# Fitting a nanobody to a fungal TUDOR domain protein

The most distinctive residue in this binding site has no side chain. It is a glycine in one of the target's strands, with a tyrosine, a methionine and glutamates for company. The target is the hypervirulence associated protein TUDOR domain-containing protein from Dikarya, possibly just one domain of it, and the binder is a 115-residue nanobody.

Target sequence: MCDNKVTDKHENVINPGDYVGTKIRGGMHEGHVEEIIMDQKRAEEVAVKNPPKVRFKNKNGKMVAHNPSTLEINDTQ

Starting nanobody: QLQLVESGGGLVQAGGSMRLSCAASRNIEYYTMGWHRQAPGKQRELVAKIRLERTDYADSVKGRFTISRDNTKNTVYLQMNSLKVEDTAVYYCAAQWGRSGEEYWGQGTQVTVSS

Predicted complex (target, then binder):
């Protein structure tokens, strides 16, 4: 399609720079979106599976990637 | 998962001051943190909230109460000045991720203002 829109668990559009989070075992992954991975070629380059994925640096500095539907955008308003 | 523990409540004379603390079990930087209170026989009401650098207060406490936080200590504070008998309530710390996220609550701390 003509754009790379993906939505979080509440159907809000996720954009690069948004602060997102998801629960994980024992805590939470959260950080600013660095990249939205839509195609298989890019997914292979960054070693993620089954696009689309939202890639961000967690607070511990580790890069993580999650399905958009598991994320929640942290509303700054 | 996120645990909140309030402290600092007690008995204080009207006109006095008191500071409540809410210790969180993990980083709270991107949570909306708030203080609520419930007086006997009344509904729980929002007193103050803080998100990032923005604060908001109930009209009844504006100018008298100040919410603040220290992210390095995972702690939120409520400074209460010029206390009134009407401020008597159980005060609860609350946390929420975003507008739609799960709400987390402490067990509360009693504040009693005597005349």

All the structures and binding effects described here are computed predictions, with no measurement behind them. Residues are numbered sequentially along each chain, without an antibody numbering scheme. In each round, a script makes a substitution in the best design so far, the incumbent.

## CDR3 and the target's strands

Round 1 tries W97Y in the binder's CDR3 loop, and it would seem to leave predicted affinity far lower. The original tryptophan lies against the target's glycine, G21, along with Y19, V20, M28, E30, E72 and N74. With tyrosine, the model finds no reliable placement for the binder. A glycine can leave room on a strand for a broad, flat ring, and tyrosine may cover too little of that space.

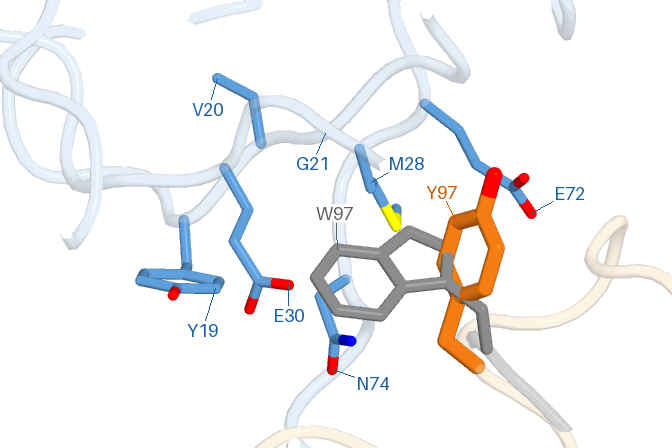
W97Y laid onto the earlier pose, with the old side chain in gray, the new one in orange and target residues, including Y19, G21 and M28, in blue. Dashes in these pictures mark polar contacts in a single prediction; a bond that most other predictions lack is treated as absent in the text.

If we introduce W97I in round 2, what we see is much looser predicted binding. There is no trustworthy pose from which to read new contacts. Isoleucine is hydrophobic but short and branched, which suggests that greasiness alone cannot replace the ring over target G21.

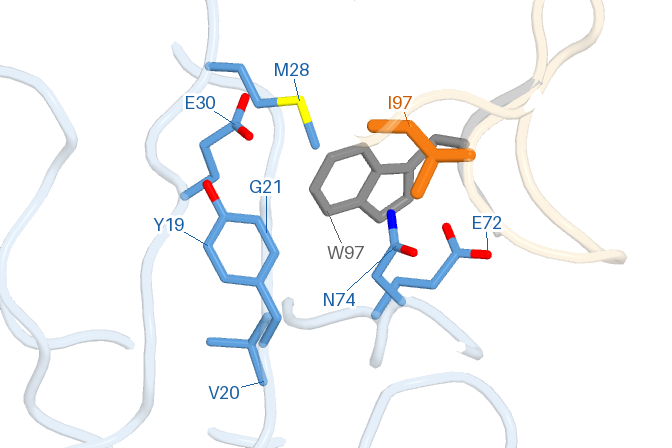
W97I overlaid on the earlier pose, near target Y19, V20, G21 and M28.

Round 3 sets W97A against the incumbent, and the prediction comes back far worse. Alanine removes nearly all of the side chain that spans the target's strands, and the binder's position again becomes uncertain. The starting design stays.

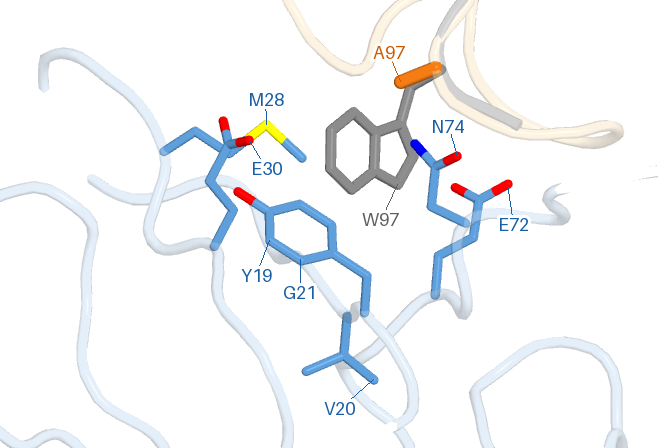
W97A placed on the earlier pose, with target G21, M28, E30 and E72.

## CDR1 beside the target's Y19 and H32

With Y30W in place in round 4, the binder is predicted to outperform the incumbent. Its old tyrosine rests on target Y19 and hydrogen bonds to H32. Tryptophan gives up that bond but packs more widely, against target Y19, H32, N74 and T76, while the backbone hydrogen bond to N74 survives.

Elsewhere, binder R51 loses its packing against target T76, as does binder R99 against target D75. The larger ring plausibly buries enough surface to cover these losses, and Y30W is carried forward.

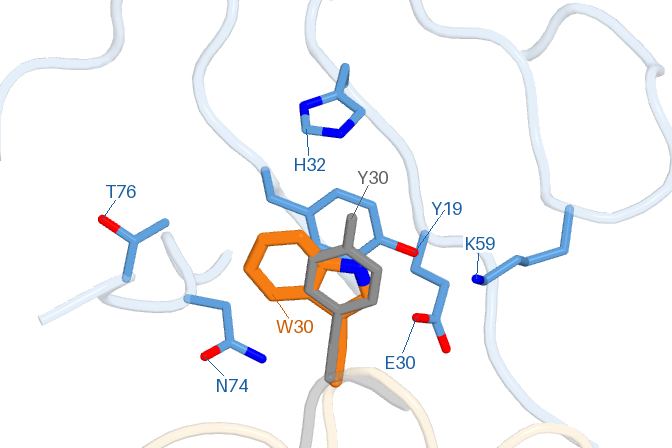
Y30W among target residues Y19, H32, N74 and T76.

In round 5, E29A appears to lower predicted affinity, so the glutamate stays. Binder E29 forms a salt bridge with target K59 in the starting design, but it has no lasting contact in the incumbent, and neither does alanine. The contacts do not explain the drop, though a longer-range attraction to the lysine could be lost.

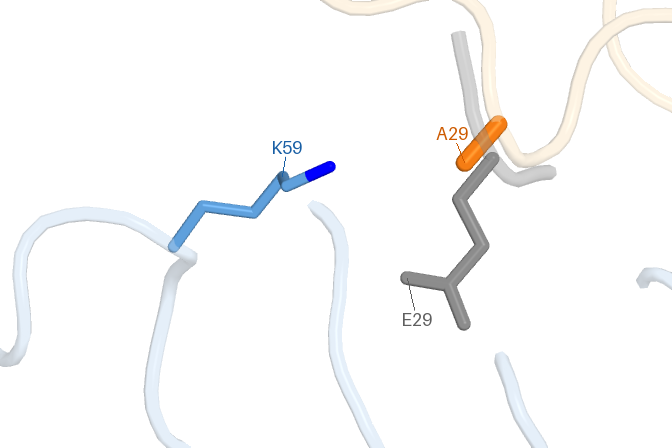
E29A shown with target K59.

## CDR3 near the target's E72 and N74

If we introduce W97Y in round 6, now alongside binder W30, we see much looser modelled binding. The incumbent's W97 has its original packing plus a hydrogen bond to target E30, whereas the tyrosine variant has no dependable pose. The gain in CDR1 does not rescue it.

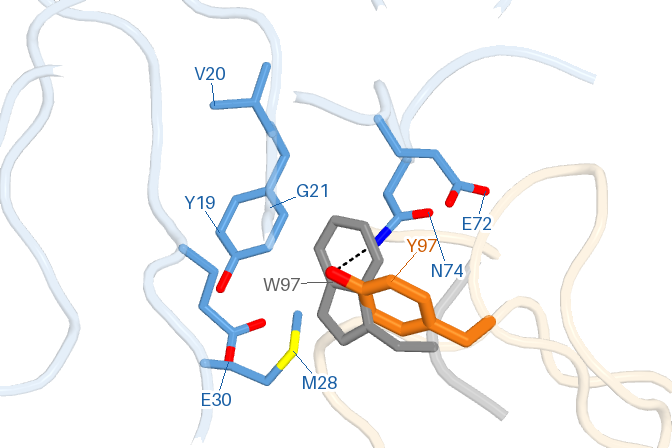
W97Y with target Y19, G21, M28, E30 and E72.

Round 7 compares W97F with the incumbent, and the computed result is far worse. Phenylalanine is aromatic, but it lacks both tryptophan's breadth and the ring NH that can donate a hydrogen bond to target E30. Either loss could contribute, and the complex is too uncertain to separate them.

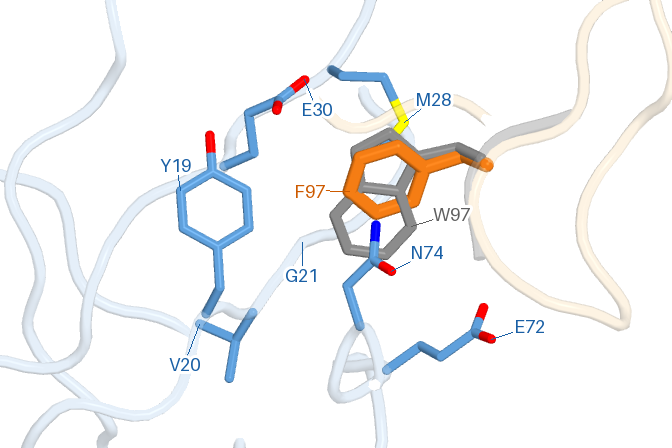
W97F laid onto the earlier pose, beside target G21, M28 and E30.

With G98K in place in round 8, the binder is expected to fall far short of the incumbent. Binder G98 only grazes target E72 and N74, and the lysine variant cannot be placed with confidence, despite the acidic partner nearby. Glycine may provide clearance or a backbone bend that the loop needs beside W97.

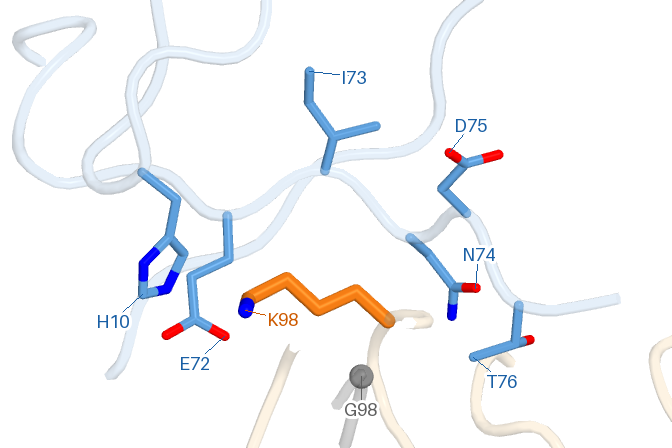
G98K with target H10, E72, N74 and D75.

## CDR2 and CDR3, from the target's tail to its strands

Round 9 brings R51Y in CDR2, which seems to leave predicted affinity lower. The arginine hydrogen bonds to target N74 and the backbone of D75, while tyrosine instead leans on T76 and Q77. Binder W30 gains a hydrogen bond to target Y19 but stops packing against N74, and binder R99 and S100 lose backbone hydrogen bonds to target E72. The bulky ring may cost both a local polar anchor and the fit of neighboring loops.

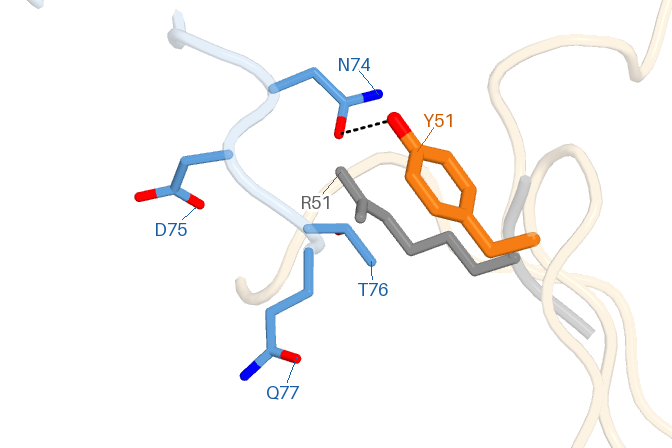
R51Y beside target N74, D75, T76 and Q77.

If we make G98R in round 10, we see looser predicted binding. Arginine reaches much further than glycine, settling against target H10 and E72 and forming a salt bridge with E72. However, binder W97 trades its hydrogen bond to target E30 for one to the backbone of E72. Binder R99 also loses its backbone bond to target E72, and binder S100 its bond to target H10. The new salt bridge apparently does not repay the disturbance around it.

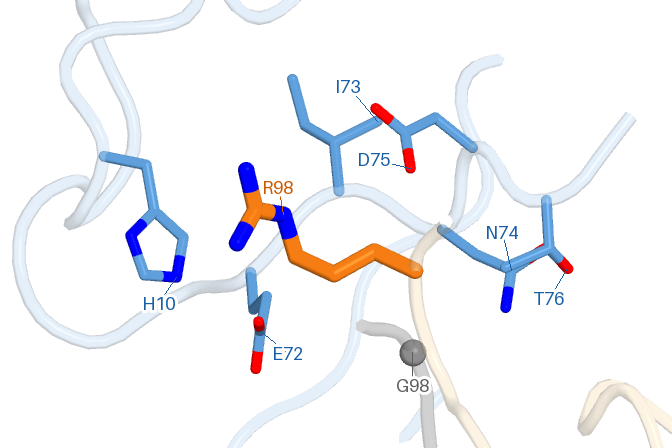
G98R shown with target H10, E72, I73 and N74.

Round 11 weighs R54S against the incumbent, and predicted binding is about the same. Binder R54 merely brushes target Q77, and serine makes no consistent contact, so there seems little to lose or gain. The incumbent keeps its arginine.

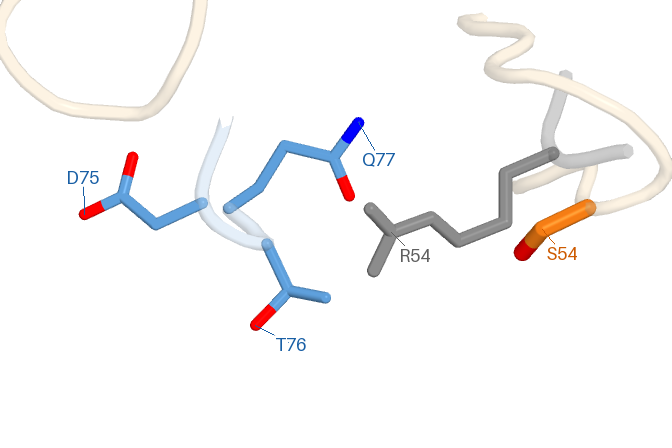
R54S with target D75, T76 and Q77.

With W97R in round 12, the binder is predicted to underperform the incumbent by a wide margin. Arginine could in principle pair with target E30 or E72, but no convincing complex emerges. A flexible, charged chain is probably a poor substitute for a rigid ring over target V20, G21 and M28.

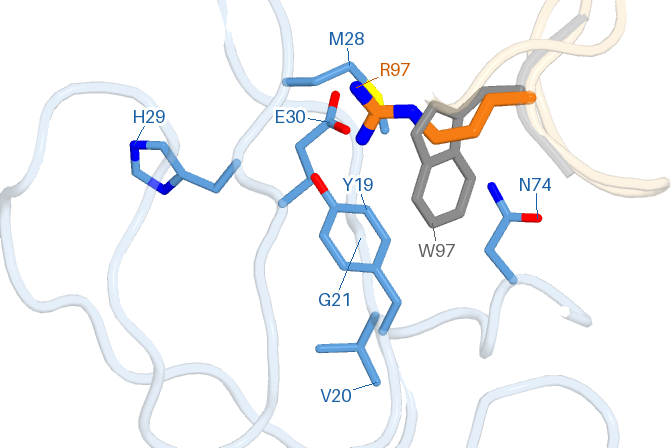
W97R overlaid on the earlier pose, among target Y19, G21, M28 and E30.

## Polar contacts at the target's K59 and N74

In round 13, N27D in CDR1 would seem to raise predicted affinity. The asparagine hydrogen bonds to target K59, while aspartate packs against that lysine and forms a salt bridge. The two side chains are nearly the same shape, so the added negative charge is the likely benefit. N27D joins Y30W in the incumbent.

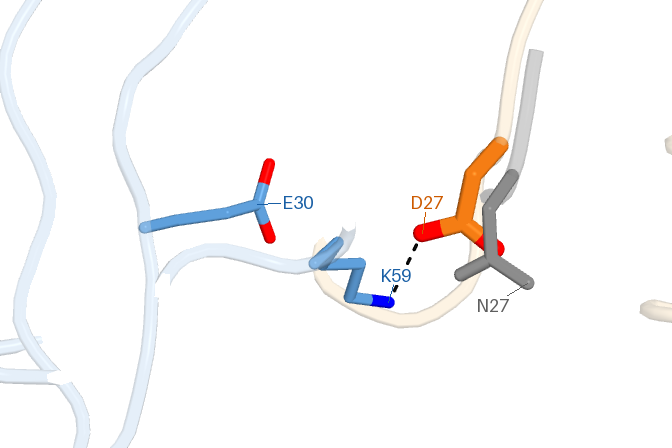
N27D with target E30 and K59.

If we introduce R51H in round 14, we see tighter modelled binding. In the incumbent, binder R51 hydrogen bonds to target N74 and the backbone of D75, and also forms a salt bridge with D75. Histidine keeps only the bond to N74. Binder Q1 loses contact with target G26, and target K59 loses its packing with binder D27 and its salt bridge with binder E29.

These losses do not explain the improvement. One possibility is that histidine holds target N74, which tyrosine does not, while being more compact and less flexible than arginine. R51H is carried forward.

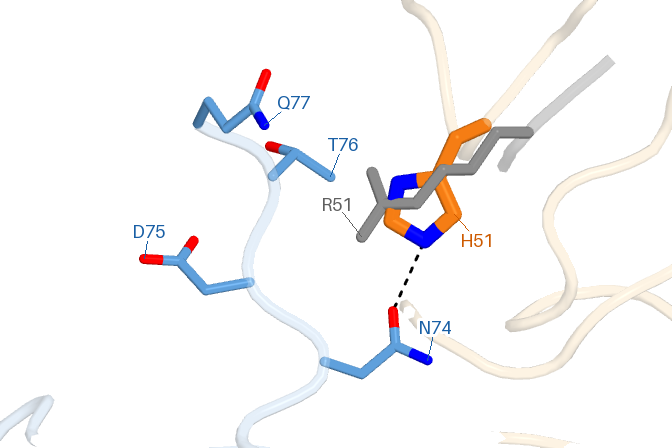
R51H beside target N74, D75, T76 and Q77.

## The binder's loops around the target's M28

Round 15 puts G98L up against the incumbent, and the prediction is far worse. Glycine's light touch on target E72 and N74 gives way to a complex with no reliable arrangement. Since hydrophobic leucine loses ground, as lysine and arginine do, bulk or backbone shape is a likelier problem than charge alone.

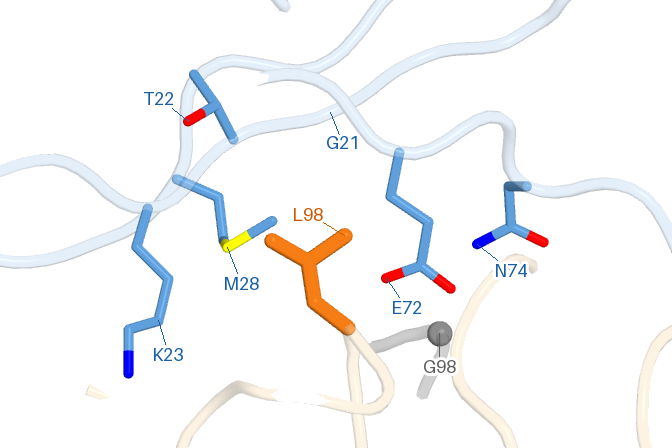
G98L placed on the earlier pose, with target G21, K23, M28 and E72.

With Y31F in place in round 16, the binder roughly matches the incumbent in predicted binding. The tyrosine just reaches target M28, and phenylalanine has no persistent contact. Binder R26 gains a salt bridge with target E30 but also approaches the positive charge of target K59, effects that may cancel. The substitution is not kept.

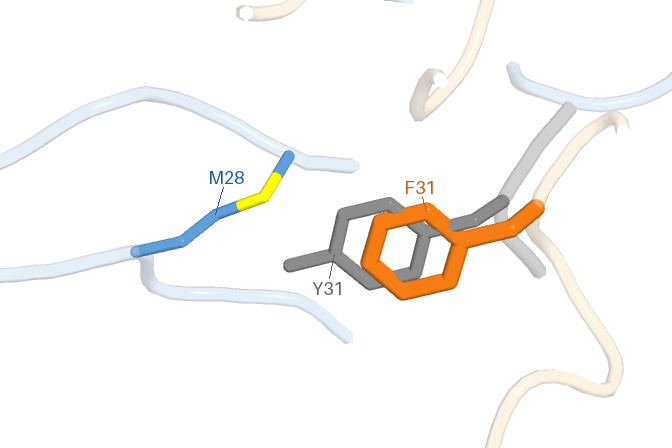
Y31F shown with target M28.

Round 17 tries W97L, which appears to leave predicted affinity far lower. Leucine can neither reproduce tryptophan's flat face across the strands nor hydrogen bond to target E30 through its side chain. That may be why the model cannot settle on a pose, and W97 stays.

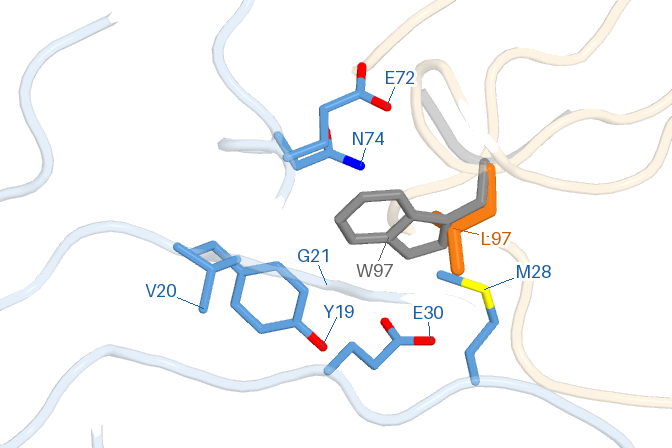
W97L laid onto the earlier pose, near target Y19, G21, M28 and E30.

## The interface as a whole

The best design overall carries N27D, Y30W and R51H. It is predicted to bind far better than the starting nanobody, with moderate confidence in the modelled interface.

Final nanobody: QLQLVESGGGLVQAGGSMRLSCAASRDIEWYTMGWHRQAPGKQRELVAKIHLERTDYADSVKGRFTISRDNTKNTVYLQMNSLKVEDTAVYYCAAQWGRSGEEYWGQGTQVTVSS

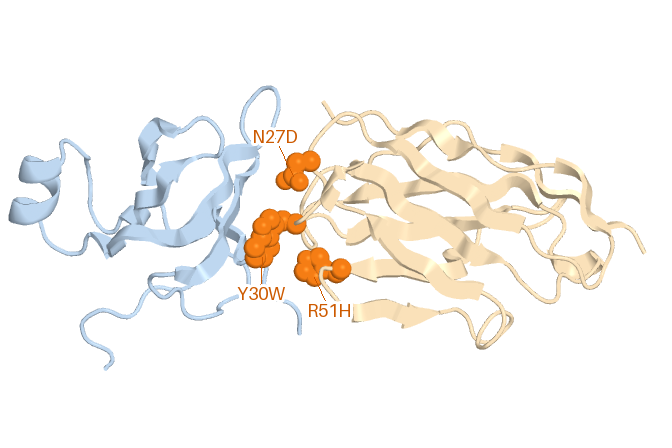
The whole final complex, with the target in pale blue, the binder in pale orange and the side chains that differ from the start as orange spheres.

Above all, the predictions favor tryptophan at binder position 97, covering target G21 and its neighbors and hydrogen bonding to E30. Smaller aromatics, aliphatic side chains and arginine all fare far worse. Next door they favor glycine at 98, in a loop where binder R99 and S100 hydrogen bond to target E72 and reach H10 and K9, respectively.

Around that core, they favor a broad tryptophan at binder position 30 against target Y19, H32 and N74, a negatively charged aspartate at 27 facing target K59, and a compact histidine at 51 bonded to target N74. Binder positions 31 and 54 tolerate the substitutions tried. The changes they disfavor are replacing W97, swapping E29 for alanine, putting tyrosine at 51 and adding a large side chain at 98, even one that brings a salt bridge.